# Fitting a minibinder to a glutathione-dependent formaldehyde-activating enzyme

Burying nonpolar groups favors association, but burying charges without partners opposes it. This site on the Roseovarius glutathione-dependent formaldehyde-activating enzyme posed both problems, mixing aromatic and sulfur-containing side chains with acids and bases. All structures and binding outcomes came from computation, not measurement.

Target sequence: MIKGACLCGAVAFRLEGKARDILGCHCGQCRKQSGFYWAATSVADEGLVMERDDGLAWFQSSQMARRGFCKICGSGLFWKPEDAPRTVVAAASLEPGHGLKMTAHVFLEDKGDYYEIGDGLPQFARFSGGENA

Starting 92-residue binder: GEKKKELRKELKKVAPKVAKKIKEKGLEPTDENIRKEIAEMRAEVMKVYYDVYGDEVHKAIVSDRGYKEVFSNYSEFVLKQAKKIFEELEKQ

A model of the two together, with the target as the first chain:
């Protein structure tokens, strides 16, 4: 069980069940929403349990997905695909000690020009493993 | 691997459905028309991906960009299969 919250605490939640390894996403939307690149895990939808949602708001980022954020403090928290049973959760919103590790960087072809990556983790131009249909 | 082969096998089953809808609507089987029809079946295409990969689905689907790229790749595979169906019909 892992706890998380936005900056101001108006959105608070816990993660139950398996959370995947953290991935760093360098796509343009993720950079604009986070101010950097966006490091996130995911859980099954039933594993995201809201404890407080006073500040929770959603932005429909495309026909396929929405992004959850706190309307009070601006924290970007969630990415939710409409037709998949999982929610992607910002790693920075999690209380320390959760034990999750970042294991790869994805969509580096969209990387911002204001930073370098020196952590030695696998770097993928698009998604991990290059697995296309 | 083996999941990629299973995925392609299941995706091939979508192509006849696409071809049938193109014919029912009286559309020319252009790449554009076929892609539009596949897009209307987006949920069915993505369900195949989820069913095959299970808990591994989240390695690619981490943002709109990832979702769009996964769908685009599978859409192109289904397009190629649908075009083969129409090519066979032209020989008859």
């Amino acid at each position: 069980m892992i706890k998380g919250a936005c900056l101001c605490g108006a959105v608070a939640f816990r993660l139950e069940g398996k959370a995947r390894d953290i991935l760093g996403c360098h796509c343009g939307q993720c950079r604009k929403q986070s101010g950097f690149y966006w490091a996130a895990t995911s859980v099954a939808d039933e594993g995201l349990v809201m404890e407080r949602d006073d500040g929770l708001a959603w932005f429909q980022s495309s026909q396929m997905a929405r992004r959850g954020f706190c309307k009070i403090c601006g924290s970007g928290l969630f990415w939710k695909p409409e037709d998949a049973p999982r929610t992607v959760v910002a790693a920075a919103s999690l209380e320390p000690g959760h034990g999750l590790k970042m294991t790869a960087h994805v969509f580096l072809e969209d990387k911002g020009d204001y930073y370098e990556i020196g952590d030695g983790l696998p770097q993928f131009a698009r998604f991990s493993g290059g697995e296309n249909a | 691997g083996e999941k990629k082969k299973e995925l392609r096998k299941e995706l091939k089953k979508v192509a006849p459905k696409v071809a049938k809808k193109i014919k029912e609507k009286g559309l020319e089987p252009t790449d554009e028309n076929i892609r539009k029809e596949i897009a209307e079946m987006r949920a069915e295409v993505m369900k195949v991906y989820y069913d095959v990969y299970g808990d591994e689905v989240h390695k690619a689907i981490v943002s709109d960009r990832g979702y769009k790229e996964v769908f685009s790749n599978y859409s192109e595979f289904v397009l190629k299969q649908a075009k083969k169906i129409f090519e066979e019909l032209e020989k008859q």

Each step was compared with the parent, the best design up to that point.

## Step 1: p.Tyr67Leu

With p.Tyr67Leu, the binder ranked better and became the parent. The starting design had no reliable pose, whereas Leu67, in the third helix, settled against target Met64, Trp79 and Pro81. That nonpolar patch plausibly suited leucine, although nothing showed that tyrosine could not fit.

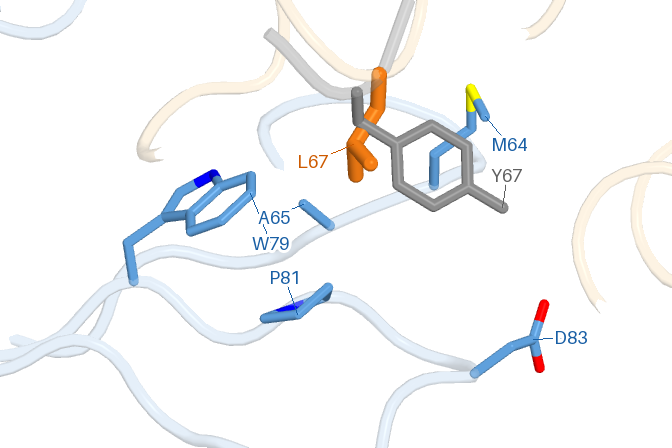
Replacement p.Tyr67Leu near target Met64, Trp79 and Pro81, with the old side chain gray, the new one orange and target residues blue. In every panel, a dashed line is a polar contact in that particular model; some don't hold up in repeat predictions, and the text doesn't count them.

## Step 2: p.Ser63Asn + p.Asp64Leu

The pair p.Ser63Asn + p.Asp64Leu ranked far worse and was discarded. No dependable pose remained. Binder Ser63 had only grazed the target, but Asp64 had hydrogen-bonded to target Ser61, Ser62 and Trp79 and formed a salt bridge with Arg67. Leucine's inability to supply these bonds was the likelier cause, though neither replacement was tested alone.

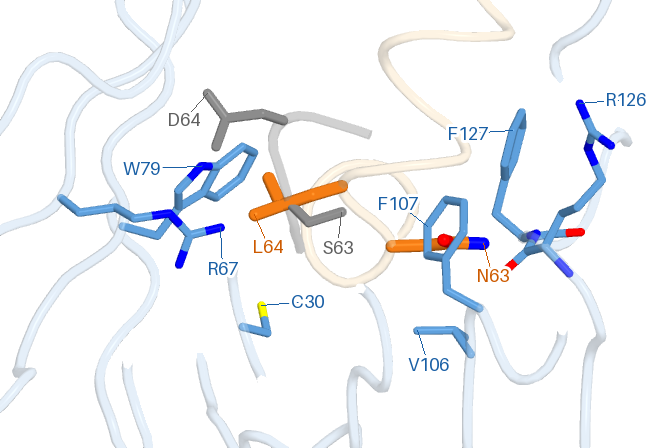
Replacements p.Ser63Asn + p.Asp64Leu, laid onto the parent's pose, near target Cys30, Arg67, Trp79 and Phe107.

## Step 3: p.His58Asn + p.Arg65Lys

Predicted binding improved with p.His58Asn + p.Arg65Lys, and both were kept. In the binder's loop, Asn58 retained histidine's packing against target Arg86 and added hydrogen bonds to it and Ser42. Binder Lys65 preserved salt bridges to target Glu109 and Asp110 without arginine's close approach to target Arg126. Added bonding, reduced repulsion or both may have helped.

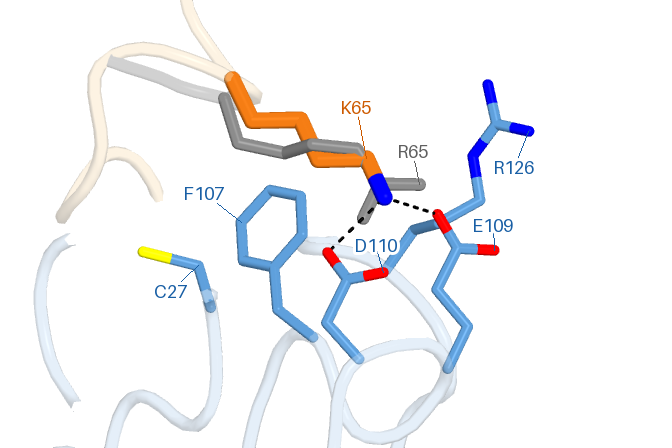
Replacement p.Arg65Lys near target Phe107, Glu109, Asp110 and Arg126.

## Step 4: p.Ala39Phe

The p.Ala39Phe variant ranked about level with the parent and was not retained. From the second helix, phenylalanine reached target Gln63 and Met64, where alanine had made no lasting contact. Binder Met46 and Tyr50 lost packing, however, perhaps offsetting the gain.

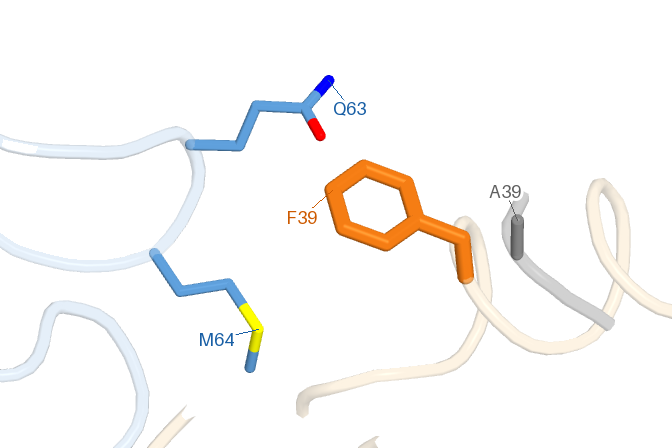
Replacement p.Ala39Phe beside target Gln63 and Met64.

## Step 5: p.Lys4Arg + p.Ala60Asn

Combining p.Lys4Arg + p.Ala60Asn gave worse predicted binding, so the parent stayed. Binder Lys4 had made a backbone hydrogen bond to target Glu131, and Ala60 had rested against target Phe127. The variant could not be placed reliably. Asparagine may have been too large or polar for the loop position, but this was not isolated.

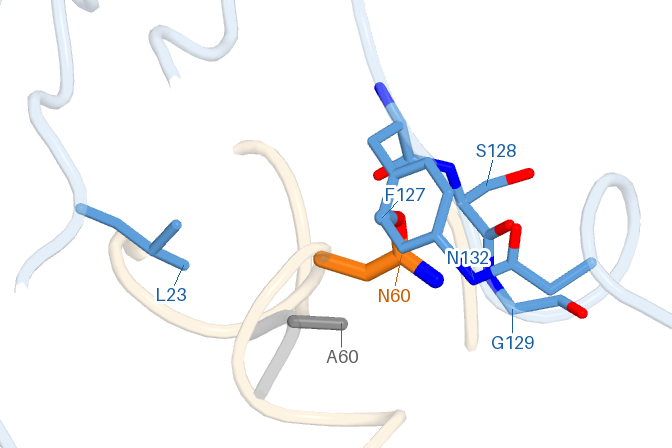
Replacement p.Ala60Asn near target Leu23, Phe127 and Ser128.

## Step 6: p.Lys4Arg + p.Ile61Pro + p.Leu67Tyr

The triple replacement p.Lys4Arg + p.Ile61Pro + p.Leu67Tyr ranked better and was carried forward. Binder Arg4 lay against target Glu131 and hydrogen-bonded to the Asn132 backbone. Binder Ile61 had touched target Trp79; Pro61 met Phe127 instead and may have stiffened the loop. The restored Tyr67 covered the same patch as leucine. Credit could not be divided, but arginine's presence here strengthened the suspicion of Asn60 in step 5.

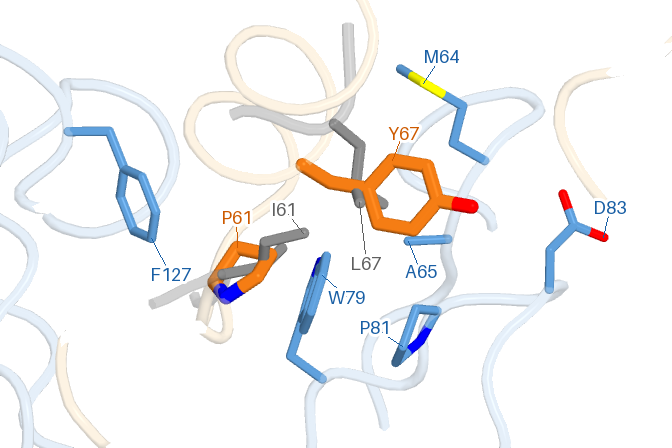
Replacements p.Ile61Pro + p.Leu67Tyr with target Met64, Trp79, Pro81 and Phe127.

## Step 7: p.Glu6Leu + p.Ala39Phe

A design carrying p.Glu6Leu + p.Ala39Phe was predicted to bind better and became the parent. Binder position 6, in the first helix, made no persistent target contact with either side chain. Phe39 again met target Gln63 and Met64, while binder Tyr50 gained contact with target Pro85. Since Phe39 alone had been neutral, the gain may have depended on Leu6 or the changed parent.

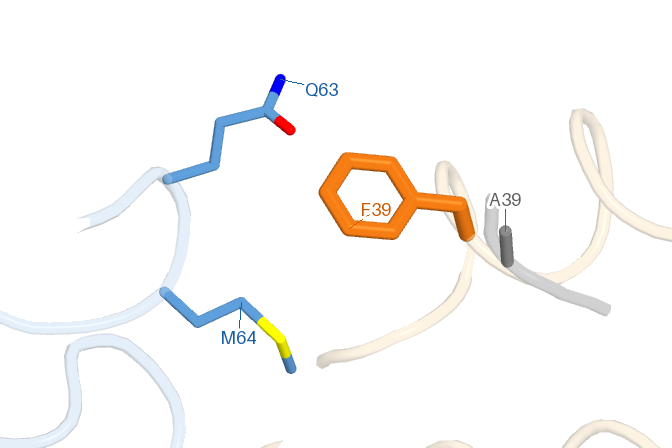
Replacement p.Ala39Phe next to target Gln63 and Met64.

## Step 8: p.Ser63Gly

On its own, p.Ser63Gly ranked worse and was dropped. Serine had packed against target Cys25, whereas glycine only brushed target Arg67 and Trp79. Neighboring binder Val62 lost its backbone hydrogen bond to target Trp38, suggesting that glycine's flexibility unsettled the loop.

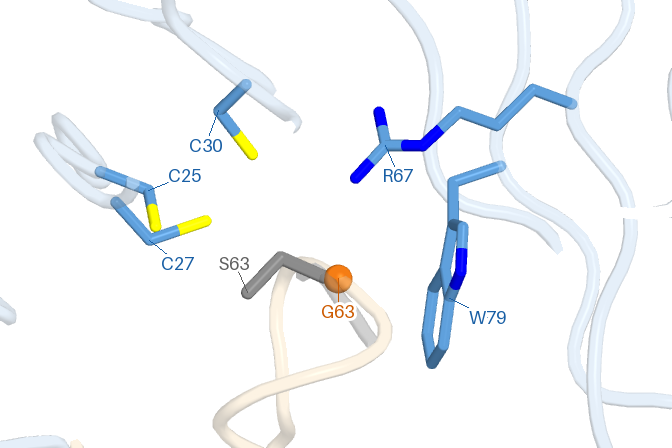
Replacement p.Ser63Gly near target Cys25, Arg67 and Trp79.

## Step 9: p.Tyr49Phe + p.Lys68Ile

Together, p.Tyr49Phe + p.Lys68Ile ranked better, and both were adopted. Binder position 49 shifted its marginal contact from target Phe127 to Gly129 and Gly130, while position 68 still skimmed target Ser62 and Met64. Both became less polar, but such faint contacts did not explain the gain.

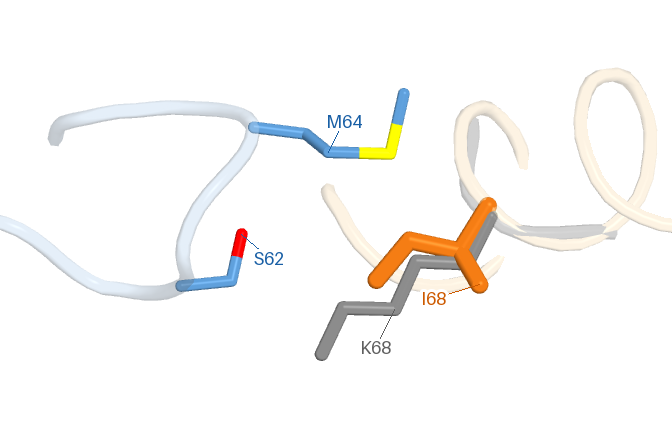
Replacement p.Lys68Ile beside target Ser62 and Met64.

## Step 10: p.Lys59Met + p.Ser63His + p.Tyr74Phe

Predicted binding was far worse for p.Lys59Met + p.Ser63His + p.Tyr74Phe, which was rejected. Binder Met59 lost lysine's contact with target Gly129, while Phe74 kept tyrosine's with Ala133. Binder His63 reached beyond target Cys25 to Cys27 and Phe107, and binder Val57 left target Lys18 and Arg20. The imidazole may have displaced the loop, though no single replacement could be blamed.

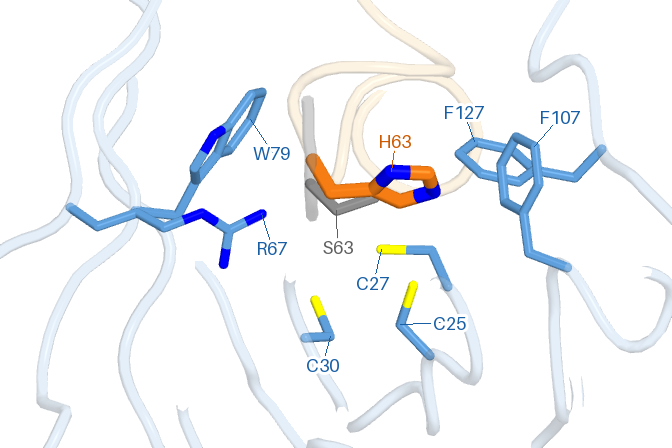
Replacement p.Ser63His near target Cys25, Cys27 and Phe107.

## Step 11: p.Arg42Asp + p.Asn73Glu

The p.Arg42Asp + p.Asn73Glu variant ranked far worse and was set aside. It had no trustworthy pose. Binder Arg42 had packed on target Met64 and paired with Asp83, which aspartate would be expected to repel. Binder Asn73 had hydrogen-bonded to the backbone of target Ala133, and glutamate lacks its amide donor. Either change could have been responsible.

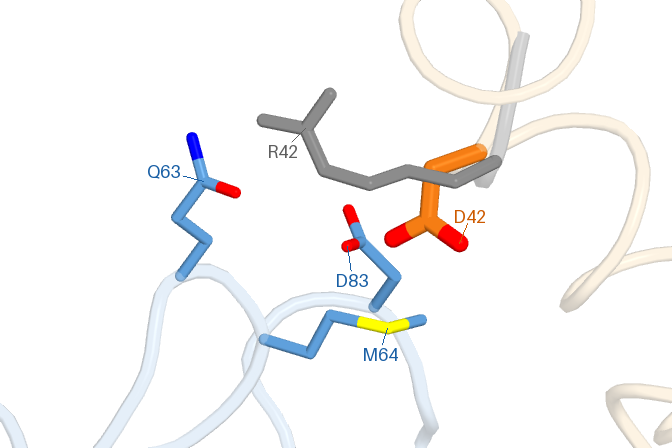
Replacement p.Arg42Asp, laid onto the parent's pose, near target Met64 and Asp83.

## Step 12: p.Val57Pro

With p.Val57Pro, the binder was predicted to bind far worse, leaving the parent in place. Valine had contacted target Lys18, Arg20 and Arg86; proline lay against Thr103 instead. Binder Asn58 lost its hydrogen bonds to target Arg20 and Asp21. Proline's constrained backbone probably redirected the loop.

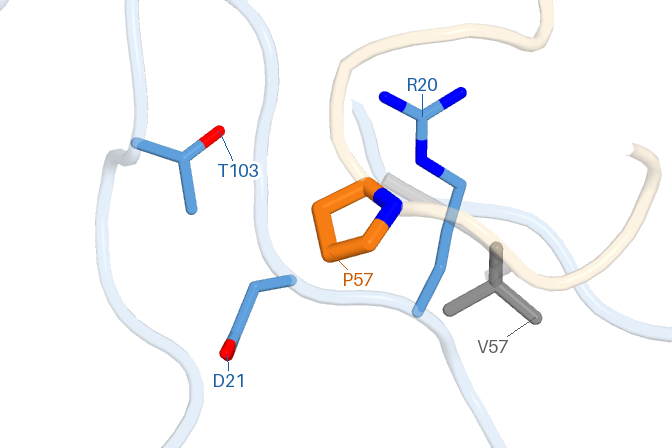
Replacement p.Val57Pro, with the parent laid onto the new pose, near target Arg20, Asp21 and Thr103.

## Step 13: p.Lys20Glu

The charge reversal p.Lys20Glu left the ranking essentially unchanged and was not kept. Neither side chain at this first-helix position engaged the target steadily, which probably explained the indifference.

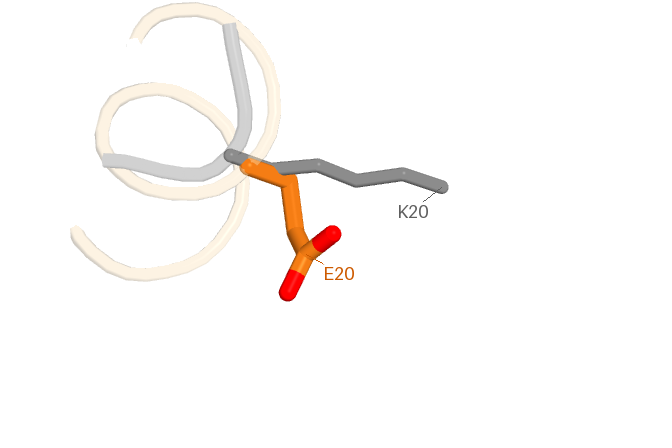
Replacement p.Lys20Glu, with no target residue close enough to draw.

## Step 14: p.Ala19Val

For p.Ala19Val, predicted binding was about the same, and the parent remained. Both alanine and valine lay away from the interface. Binder Glu69 lost packing against target Arg126 without evident cost.

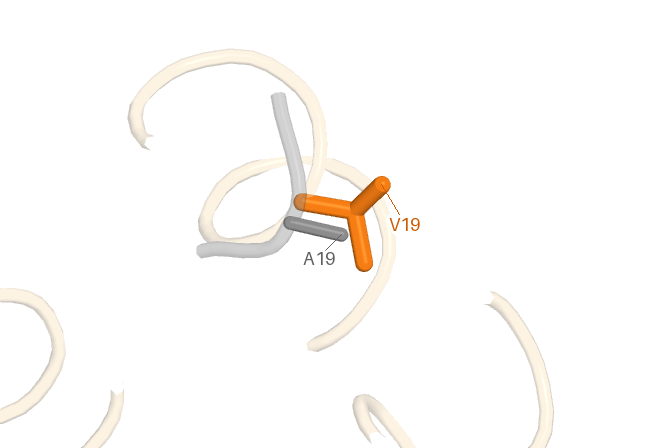
Replacement p.Ala19Val, with no target residue near enough to show.

## Step 15: p.Val62Arg

Introducing p.Val62Arg made the design rank far worse, and it was abandoned. Valine had nestled among target Arg20, Leu23, Trp38 and Val88, with a backbone hydrogen bond to Trp38. Arginine touched only Leu23 and Cys25. A long cation apparently suited neither the largely nonpolar pocket nor the positive charge beside it.

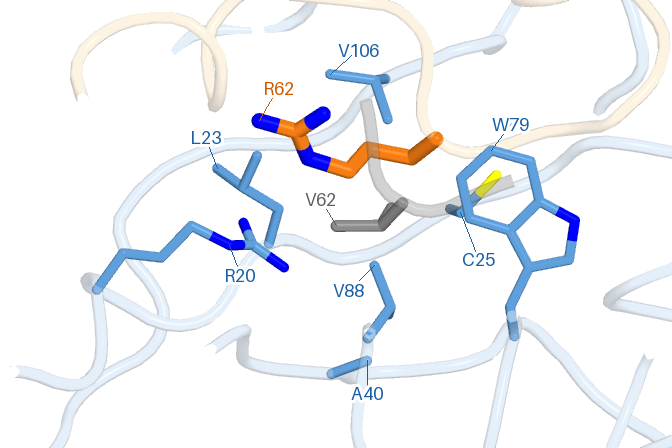
Replacement p.Val62Arg near target Arg20, Leu23, Cys25 and Val88.

## Step 16: p.Lys59Gln + p.Ala60Trp

The pair p.Lys59Gln + p.Ala60Trp ranked far worse and was not adopted. Binder Gln59 traded packing on target Gly129 for a hydrogen bond to the Gly130 backbone. Binder Trp60 leaned on target Arg86 but lost alanine's backbone bond to Arg20, and binder Asn58 and Val62 also lost backbone bonds. The indole's bulk may have dislodged the loop, although its effect was not isolated.

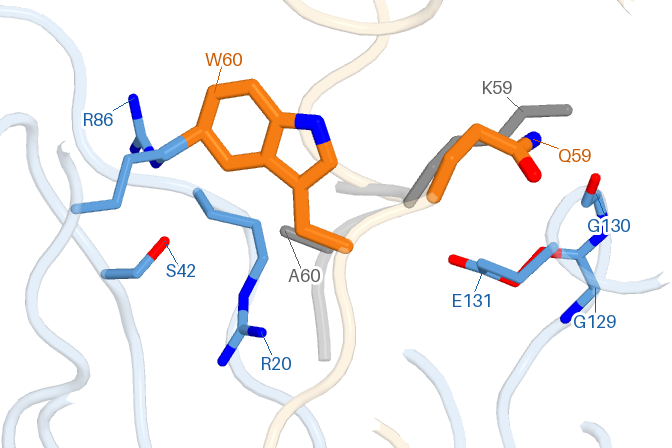
Replacements p.Lys59Gln + p.Ala60Trp near target Arg20, Arg86, Gly129 and Gly130.

## The final design and what the target favored

The design from step 9 was best overall, ranking far better than the start, with a confidently predicted interface. It carried p.Lys4Arg + p.Glu6Leu + p.Ala39Phe + p.Tyr49Phe + p.His58Asn + p.Ile61Pro + p.Arg65Lys + p.Lys68Ile.

Final sequence: GEKRKLLRKELKKVAPKVAKKIKEKGLEPTDENIRKEIFEMRAEVMKVFYDVYGDEVNKAPVSDKGYIEVFSNYSEFVLKQAKKIFEELEKQ

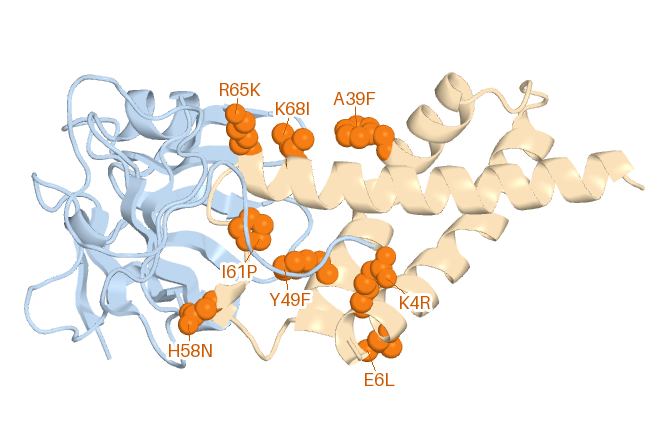
The final complex, with the target pale blue, the binder pale orange and side chains differing from the start as orange spheres.

The predictions favored a compact binder loop hydrogen-bonded to target Arg20, Asp21 and Trp38. It had valines at 57 and 62, asparagine at 58, proline at 61 and small residues at 60 and 63.

Complementary charges flanked this loop: binder Asp64 with target Arg67, Lys65 with Glu109 and Asp110, and Arg42 with Asp83. Binder position 67 accepted leucine or tyrosine against target Met64, Trp79 and Pro81, with binder Phe39 also covering Met64. Binder Arg4 and Asn73 supplied hydrogen bonds to the target's C-terminal backbone.

The predictions argued most directly against proline at binder position 57, arginine at 62 and glycine at 63. Less certainly, because the replacements came in combinations, they disfavored larger residues at 60 or 63, loss of the carboxylate at 64, and acids at 42 or 73.